Biochemist: What is the target, and where does the binder sit?

Structural biologist: It is a DUF6628 family protein from Sphingorhabdus. The site is a largely helical surface, mixing nonpolar and charged side chains, with loops alongside. All the structures and binding effects we discuss are computed, not measured.

Biochemist: The target sequence is MTRRFTVQPILPLASAALPFACPVDDNRRLLLYCIRRMGAHGMHDAHAANAMLGTFGMSYMRPLVMLRAFIAETVRTSQRRINIAGCCCPRMTLDEARLLDAIATSESDMQNAALQLRTVLGTADSLGALGAAQAVQSAFADLAHPLELD

The 70-residue minibinder starts as DKIAFIRRRNDDDGHFYRYTMDRSSLSPEELRELIKELKENAHGFSSRTRQRMINAVLRLLAYLEEREEQ

Here is the predicted structure of the unmutated complex.
Amino acid sequence: MTRRFTVQPILPLASAALPFACPVDDNRRLLLYCIRRMGAHGMHDAHAANAMLGTFGMSYMRPLVMLRAFIAETVRTSQRRINIAGCCCPRMTLDEARLLDAIATSESDMQNAALQLRTVLGTADSLGALGAAQAVQSAFADLAHPLELD
Amino acid sequence: DKIAFIRRRNDDDGHFYRYTMDRSSLSPEELRELIKELKENAHGFSSRTRQRMINAVLRLLAYLEEREEQ
């Protein structure tokens, strides 16, 4: 089992079946929230934009636009339905965990990130998604909100 | 409140509320706007990263427009 996230004790709810706790890191939590909002409501969801604005201030369009491009590329290439939970769900799907790990490691471990993306998307054509993931990671890091803390 | 939804009941055999990302989340108008946003916010990318992202959106736009014409 990949132990990137803390397993939380929870009540016997549907969320108990999900394999991963949500991230503790605020930057990964923001990214997950925005992916969930945009996956459910479209890439121009106002709540995702507001969350980015709250974190990044006047620079918020850069990480937001990069994430929109990442979502567009995943939609273009995916041969699988990508399962996301509701924005308040305290645990993550495997698809969500793979997407976050791929974005966060997209520069530091390109082979891992590419593997995660191929797995989520069900296709070997992952270079576009990897490039967009790198853009998201770089936008977060450049604005002092790194997705990797090492 | 999604927490209250989860505690109330599961929609399918005990699973939480799910979404899928697909074409219904995107429109040609949104993709055209994204291309403009990428161009306006592209400073600071490497040329290779910027080109890959713009080309990906252009390919998706072409795909959606082709499907709408058919």

That is our first baseline, meaning the best design so far. The first trial puts tryptophan in place of its Gly14 and tyrosine in place of Leu34. Gain, loss or neutral?

Structural biologist: A predicted loss. Gly14 has no steady contact, while Leu34, on the binder's second helix, rests against target Arg68 and Ala69. The variant cannot be placed reliably. Tyrosine may fit poorly there, though the tryptophan could also be responsible.

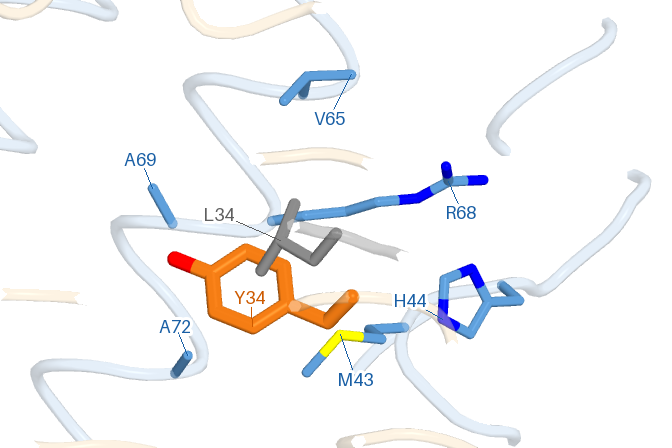
Tyrosine in place of Leu34 near target Arg68 and Ala69, with the old side chain gray, the new one orange and target residues blue. Here and below, any dashes link polar atoms that lie close in one sampled model; the text follows the consensus of the predictions, so the two can differ.

Biochemist: Does tryptophan in place of Leu31 hurt binding?

Structural biologist: Yes, it is predicted to hurt. Leu31, on the same helix, only grazes target Ala72, and with tryptophan the binder's position becomes uncertain. Perhaps the large ring crowds the interface or the binder's own fold.

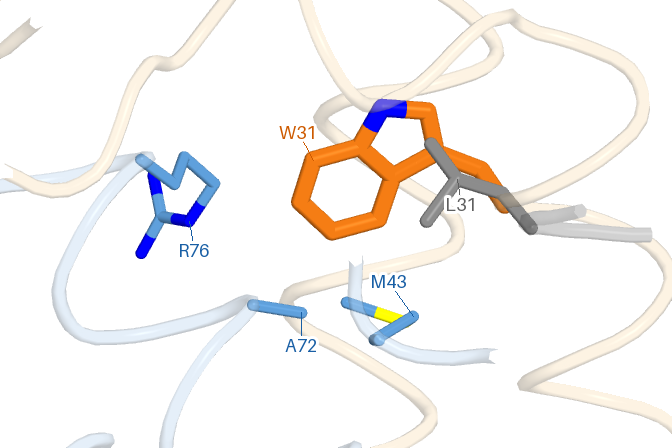
Tryptophan in place of Leu31, with target Met43, Ala72 and Arg76.

Biochemist: With phenylalanine in place of Lys2 and isoleucine in place of Thr20, does binding drop?

Structural biologist: Yes, it drops sharply in the prediction. Lys2, in the first helix, has no lasting contact, whereas loop residue Thr20 lies against target Arg81. No dependable complex emerges. Threonine's hydroxyl may suit that polar neighbor, but the mutations cannot be separated.

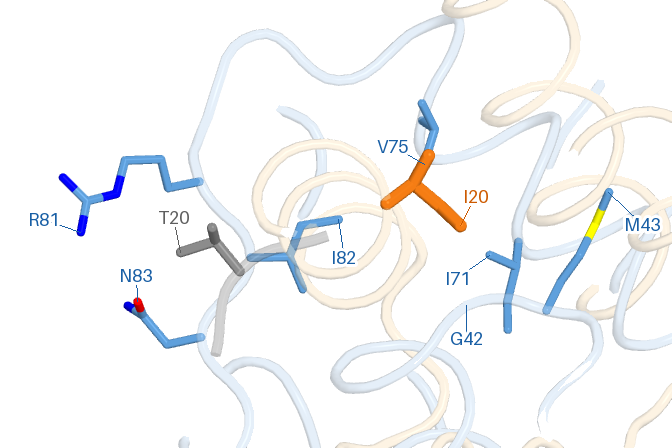
Isoleucine in place of Thr20, with target Arg81, Ile82 and Asn83.

Biochemist: Would proline in place of Lys2 and phenylalanine in place of Leu31 be a step backward?

Structural biologist: Yes, predicted binding worsens, and the placement is again unclear. A second aromatic replacement for Leu31 suggests limited room near target Ala72, although proline might disturb the first helix.

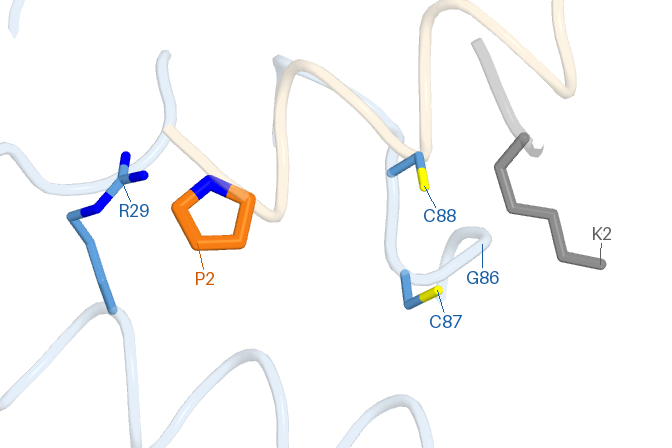
Proline in place of Lys2, with target Arg29, Gly86 and Cys87.

Biochemist: Is the interaction likely to be reinforced by lysine in place of His15 and leucine in place of Asn41?

Structural biologist: Yes, the model has it reinforced, and this becomes the baseline. Neither residue at loop position 15 holds a contact. On the second helix, Asn41 only brushes target Met61, Arg62 and Val65, whereas leucine packs against Met61 and Val65. That nonpolar match is the likelier cause, though it is not isolated. The binder also shifts, its Glu37 leaving target Met61 and its Leu38 leaving target Met66.

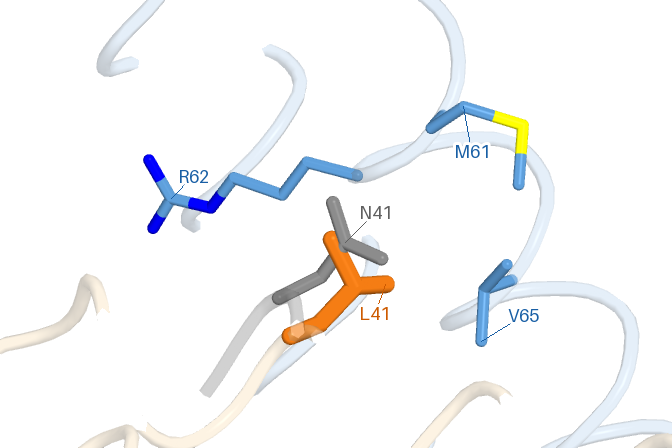
Leucine in place of Asn41, with target Met61, Arg62 and Val65.

Biochemist: Does leucine in place of both Arg23 and Glu30 gain or lose affinity against this baseline?

Structural biologist: It loses a great deal of predicted affinity, leaving no trustworthy arrangement. Loop residue Arg23 hydrogen-bonds to the backbone of target Arg76, which a leucine side chain cannot do. Glu30 lies against target Met43 and His44, so either mutation could matter.

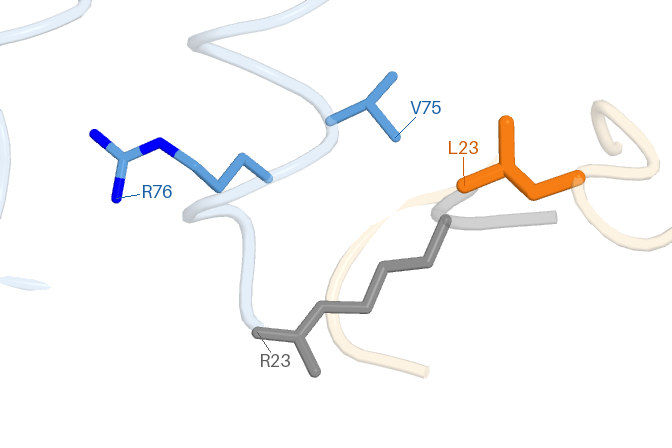
Leucine in place of Arg23, with target Val75 and Arg76.

Biochemist: How would you label glutamine in place of Arg7 with glycine in place of Ala56?

Structural biologist: Neutral, as modelled, so the baseline stays. Arg7 has no steady partner, and glutamine just reaches target Cys87 and Cys88. On the third helix, glycine skims target Glu73 as alanine does. Binder Arg18 loses its contact with target Asn83, and binder Arg52 its hydrogen bond to target Gln134, at little apparent cost.

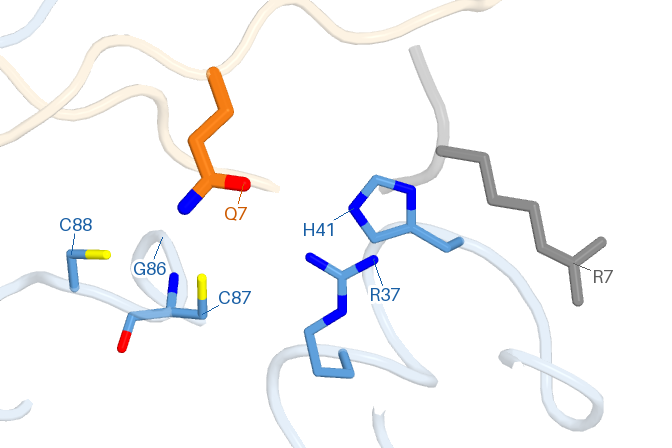
Glutamine in place of Arg7, with target Gly86, Cys87 and Cys88.

Biochemist: Do phenylalanine in place of Leu26 and arginine in place of Tyr63 hurt?

Structural biologist: Yes, badly, according to the prediction, which finds no convincing placement. Loop residue Leu26 nestles among target Met43, Ala72 and Val75, where a rigid ring may not fit. Tyr63, on the third helix, leans on target Arg76, which could repel an arginine. Either explanation is plausible.

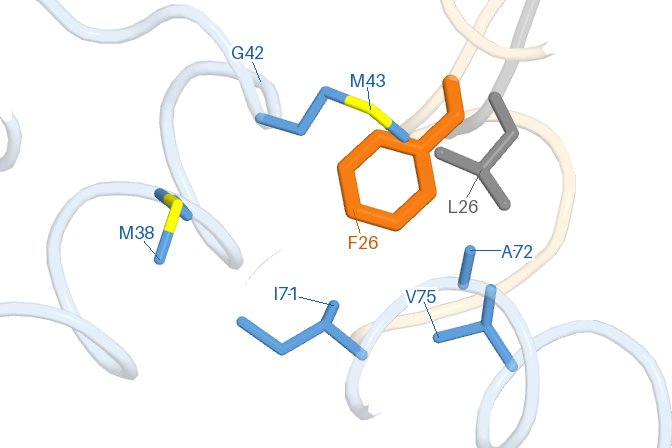
Phenylalanine in place of Leu26, with target Met43, Ala72 and Val75.

Biochemist: Take isoleucine in place of Leu41 and leucine in place of Arg52. Does binding drop?

Structural biologist: Yes, computed binding drops. Isoleucine keeps target Val65 but trades Met61 for Met66. Arg52, on the third helix, has a salt bridge to target Glu107 and a hydrogen bond to Gln134, while leucine simply rests on target Gly131. The binder shifts, its Phe45 meeting target Met66, its Arg48 bonding to target Gln134 and its Arg59 leaving target Gly128. I suspect the missing salt bridge, but isoleucine may contribute.

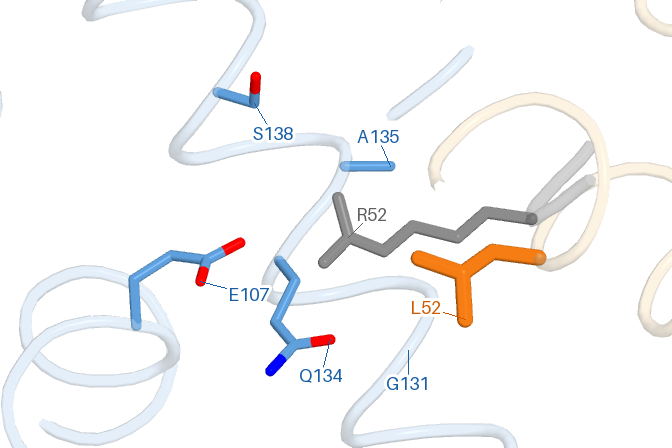
Leucine in place of Arg52, with target Glu107, Gly131 and Gln134.

Biochemist: Would serine in place of Arg9 and methionine in place of Leu26 be a step backward?

Structural biologist: No, the prediction is more like standing still, and we keep the baseline. Position 9 has no steady contact either way. Despite a shift in the binder, methionine retains leucine's target partners, Met43, Ala72 and Val75, suggesting that a flexible nonpolar chain serves about as well.

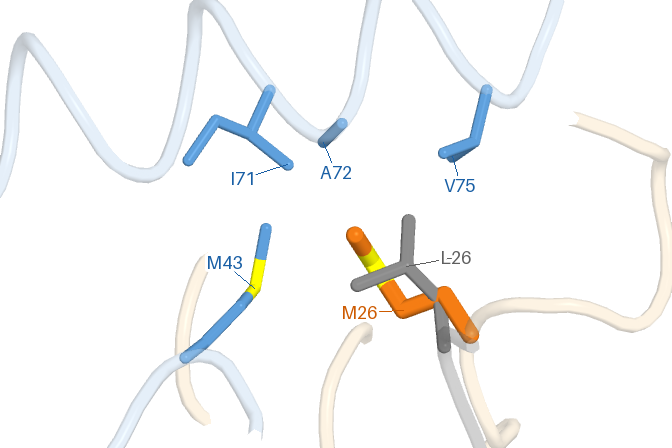
Methionine in place of Leu26, with target Met43, Ala72 and Val75.

Biochemist: Is glutamate in place of Leu34 likely to reinforce the interaction?

Structural biologist: No, it is expected to undermine it severely. In this baseline Leu34 touches target Met43, Arg68 and Ala69, and the variant has no reliable position. Despite the nearby arginine, this spot seems to need nonpolar packing, and burying a carboxylate is costly.

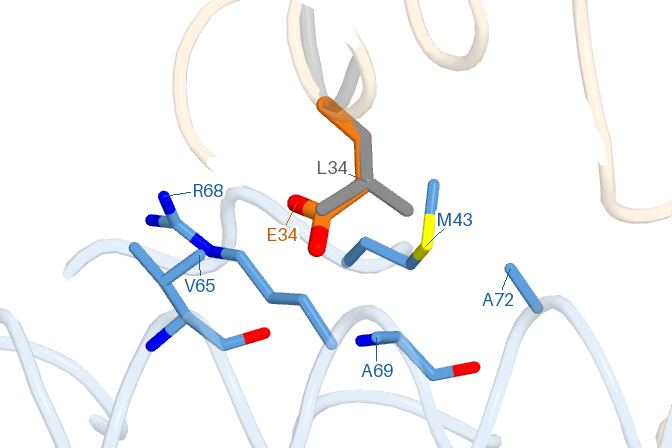
Glutamate in place of Leu34, with target Met43, Arg68 and Ala69.

Biochemist: Is affinity gained or lost with glycine in place of Leu34 and lysine in place of Met53?

Structural biologist: Much predicted affinity is lost, and the complex is poorly defined. Glycine removes the leucine's packing and may loosen its helix. Lysine brings a charge to where Met53, on the third helix, meets target Met66. Both could do harm.

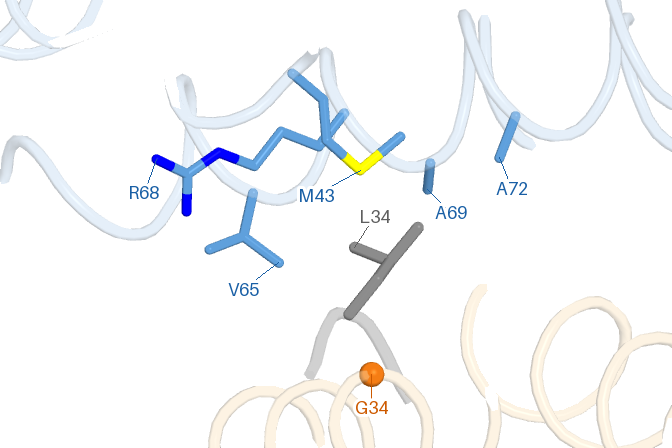
Glycine in place of Leu34, with target Met43, Arg68 and Ala69.

Biochemist: Gain, loss or neutral for lysine in place of Asn10 and glutamate in place of Phe16?

Structural biologist: A modelled loss. Position 10 holds no contact before or after. Loop residue Phe16 lightly touches target Gln8 and Leu11, and glutamate finds no steady partner. The binder moves, and its Arg18 leaves target Asn83. These modest changes do not clearly explain the result.

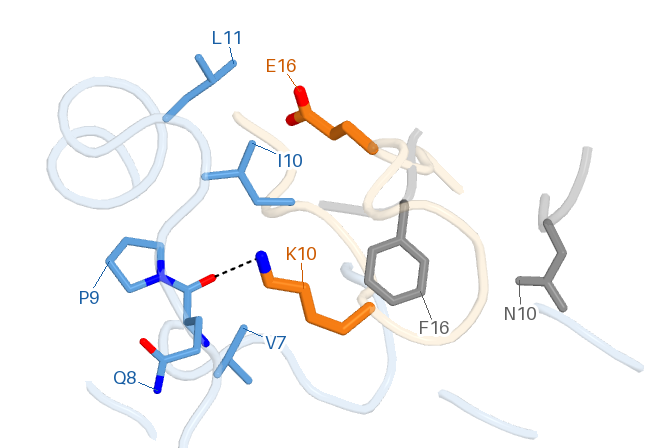
Glutamate in place of Phe16 and lysine in place of Asn10, with target Gln8, Pro9 and Leu11.

Biochemist: Does glutamine in place of both Thr20 and Leu34 hurt?

Structural biologist: Yes, predicted binding suffers heavily, with no credible placement. Thr20's contact with target Arg81 may be involved. But every replacement for Leu34 so far accompanies a loss, and glutamine suggests that even an uncharged polar group suits that spot poorly.

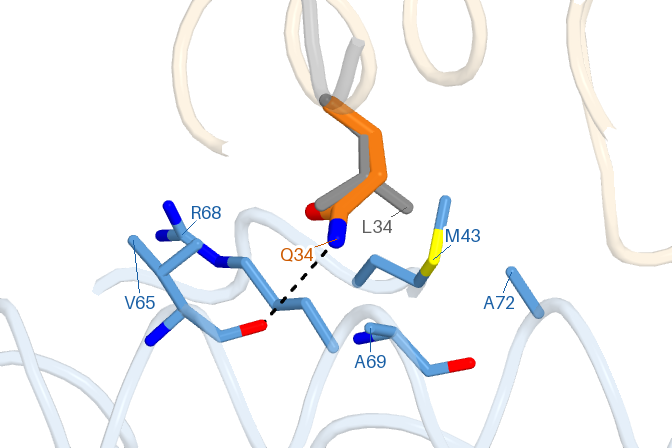
Glutamine in place of Leu34, with target Met43, Arg68 and Ala69.

Biochemist: Judge methionine in place of Ala56. Does binding drop?

Structural biologist: No, it climbs steeply in the model, giving a new baseline. Alanine barely reaches target Glu73, while methionine packs against target Ala69 and Ala132. The longer chain probably fills space that both alanine and glycine leave empty. As the binder resettles, its Tyr17 meets target Val7, its Gly44 backbone hydrogen-bonds to target Arg62, and its Arg18 leaves target Asn83.

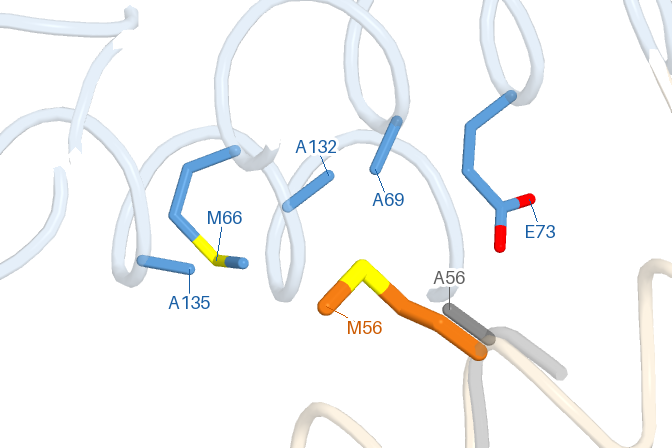
Methionine in place of Ala56, with target Ala69, Glu73 and Ala132.

Biochemist: Would serine in place of Glu30 and threonine in place of Met53 be a step backward?

Structural biologist: No, a predicted step forward, and both enter the baseline. Glu30 packs against target Met43 and Met53 against target Met66, and the smaller replacements only brush those partners. Meanwhile, binder Arg23 gains target Val75, binder Glu37 hydrogen-bonds to target His44, and binder Leu38 regains target Met66. The new Tyr17 and Gly44 contacts disappear, as does a salt bridge from binder Asp22 to target Arg81. Trimming may let neighbors settle better, but neither mutation can be credited alone.

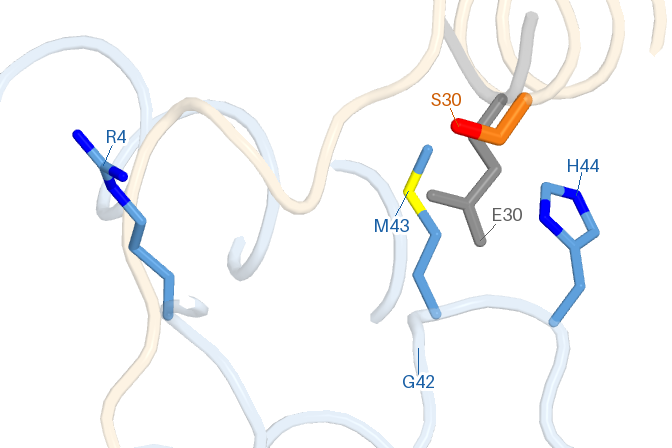
Serine in place of Glu30, with target Met43 and His44.

Biochemist: Are phenylalanine in place of Ile6 and threonine in place of Phe16 likely to reinforce the interaction?

Structural biologist: No, the prediction leaves it much as it is, so neither is kept. Position 6 makes no steady contact either way. Phe16 now rests on target Leu13, while threonine skims target Leu18, Ala85, Gly86 and Cys89, and the binder's Asp22 salt bridge returns. The ring at position 16 therefore seems dispensable.

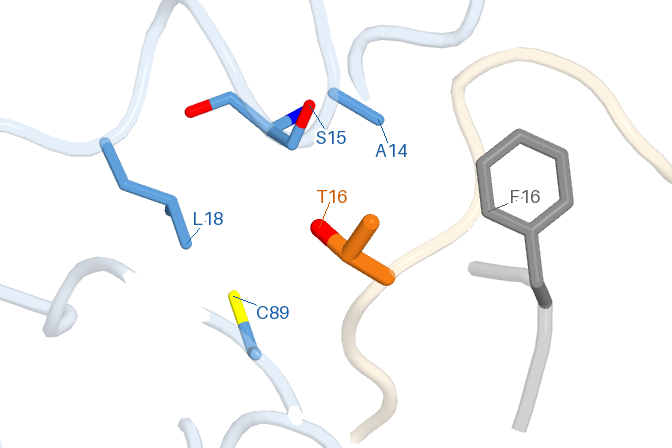
Threonine in place of Phe16, with target Leu18 and Cys89.

Biochemist: Does arginine in place of Glu33 gain or lose affinity?

Structural biologist: Neither; predicted affinity is about conserved, and the baseline stands. Both side chains reach from the second helix to lie against target His44, so that contact appears indifferent to the sign of the charge.

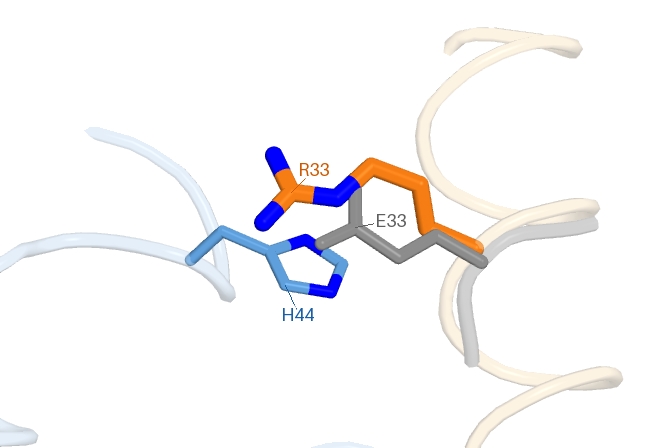
Arginine in place of Glu33, with target His44.

Biochemist: Which design is best overall?

Structural biologist: The one carrying Lys15, Ser30, Leu41, Thr53 and Met56. Its predicted binding is far better than the starting design's, and its interface is modelled with confidence. Its sequence is DKIAFIRRRNDDDGKFYRYTMDRSSLSPESLRELIKELKELAHGFSSRTRQRTINMVLRLLAYLEEREEQ

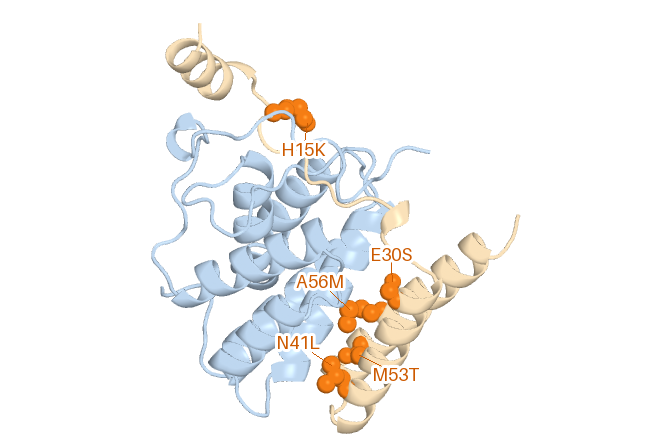
The final complex, with the target pale blue, the binder pale orange and the side chains that differ from the start as orange spheres.

Biochemist: So what does this target want from a binder?

Structural biologist: The predictions favor nonpolar, nonaromatic side chains along its helical surface: leucine or methionine at binder position 26, and leucines at 34, 38 and 41, together covering target Met43, Met61, Val65, Met66, Ala69, Ala72 and Val75. Binder Met56 is the clearest single gain, and in the final model it reaches target Met66, Ala132 and Ala135.

Around that core, they favor keeping the backbone pairing of binder Tyr19 with target Ile84, binder Thr20 and Tyr63 against target Arg81 and Arg76 respectively, and binder Arg23's hydrogen bond. Salt bridges join binder Glu37 to target Arg68 and binder Arg52 to target Glu107. Support for these is less direct, since none is changed alone. Small polar residues at binder positions 30 and 53 do well together, and position 33 takes either charge.

The predictions argue against charge at binder position 34 and aromatic bulk at 31. More tentatively, they disfavor glutamine, glycine or tyrosine at 34, phenylalanine at 26, and swapping Arg23 or Arg52 for leucine.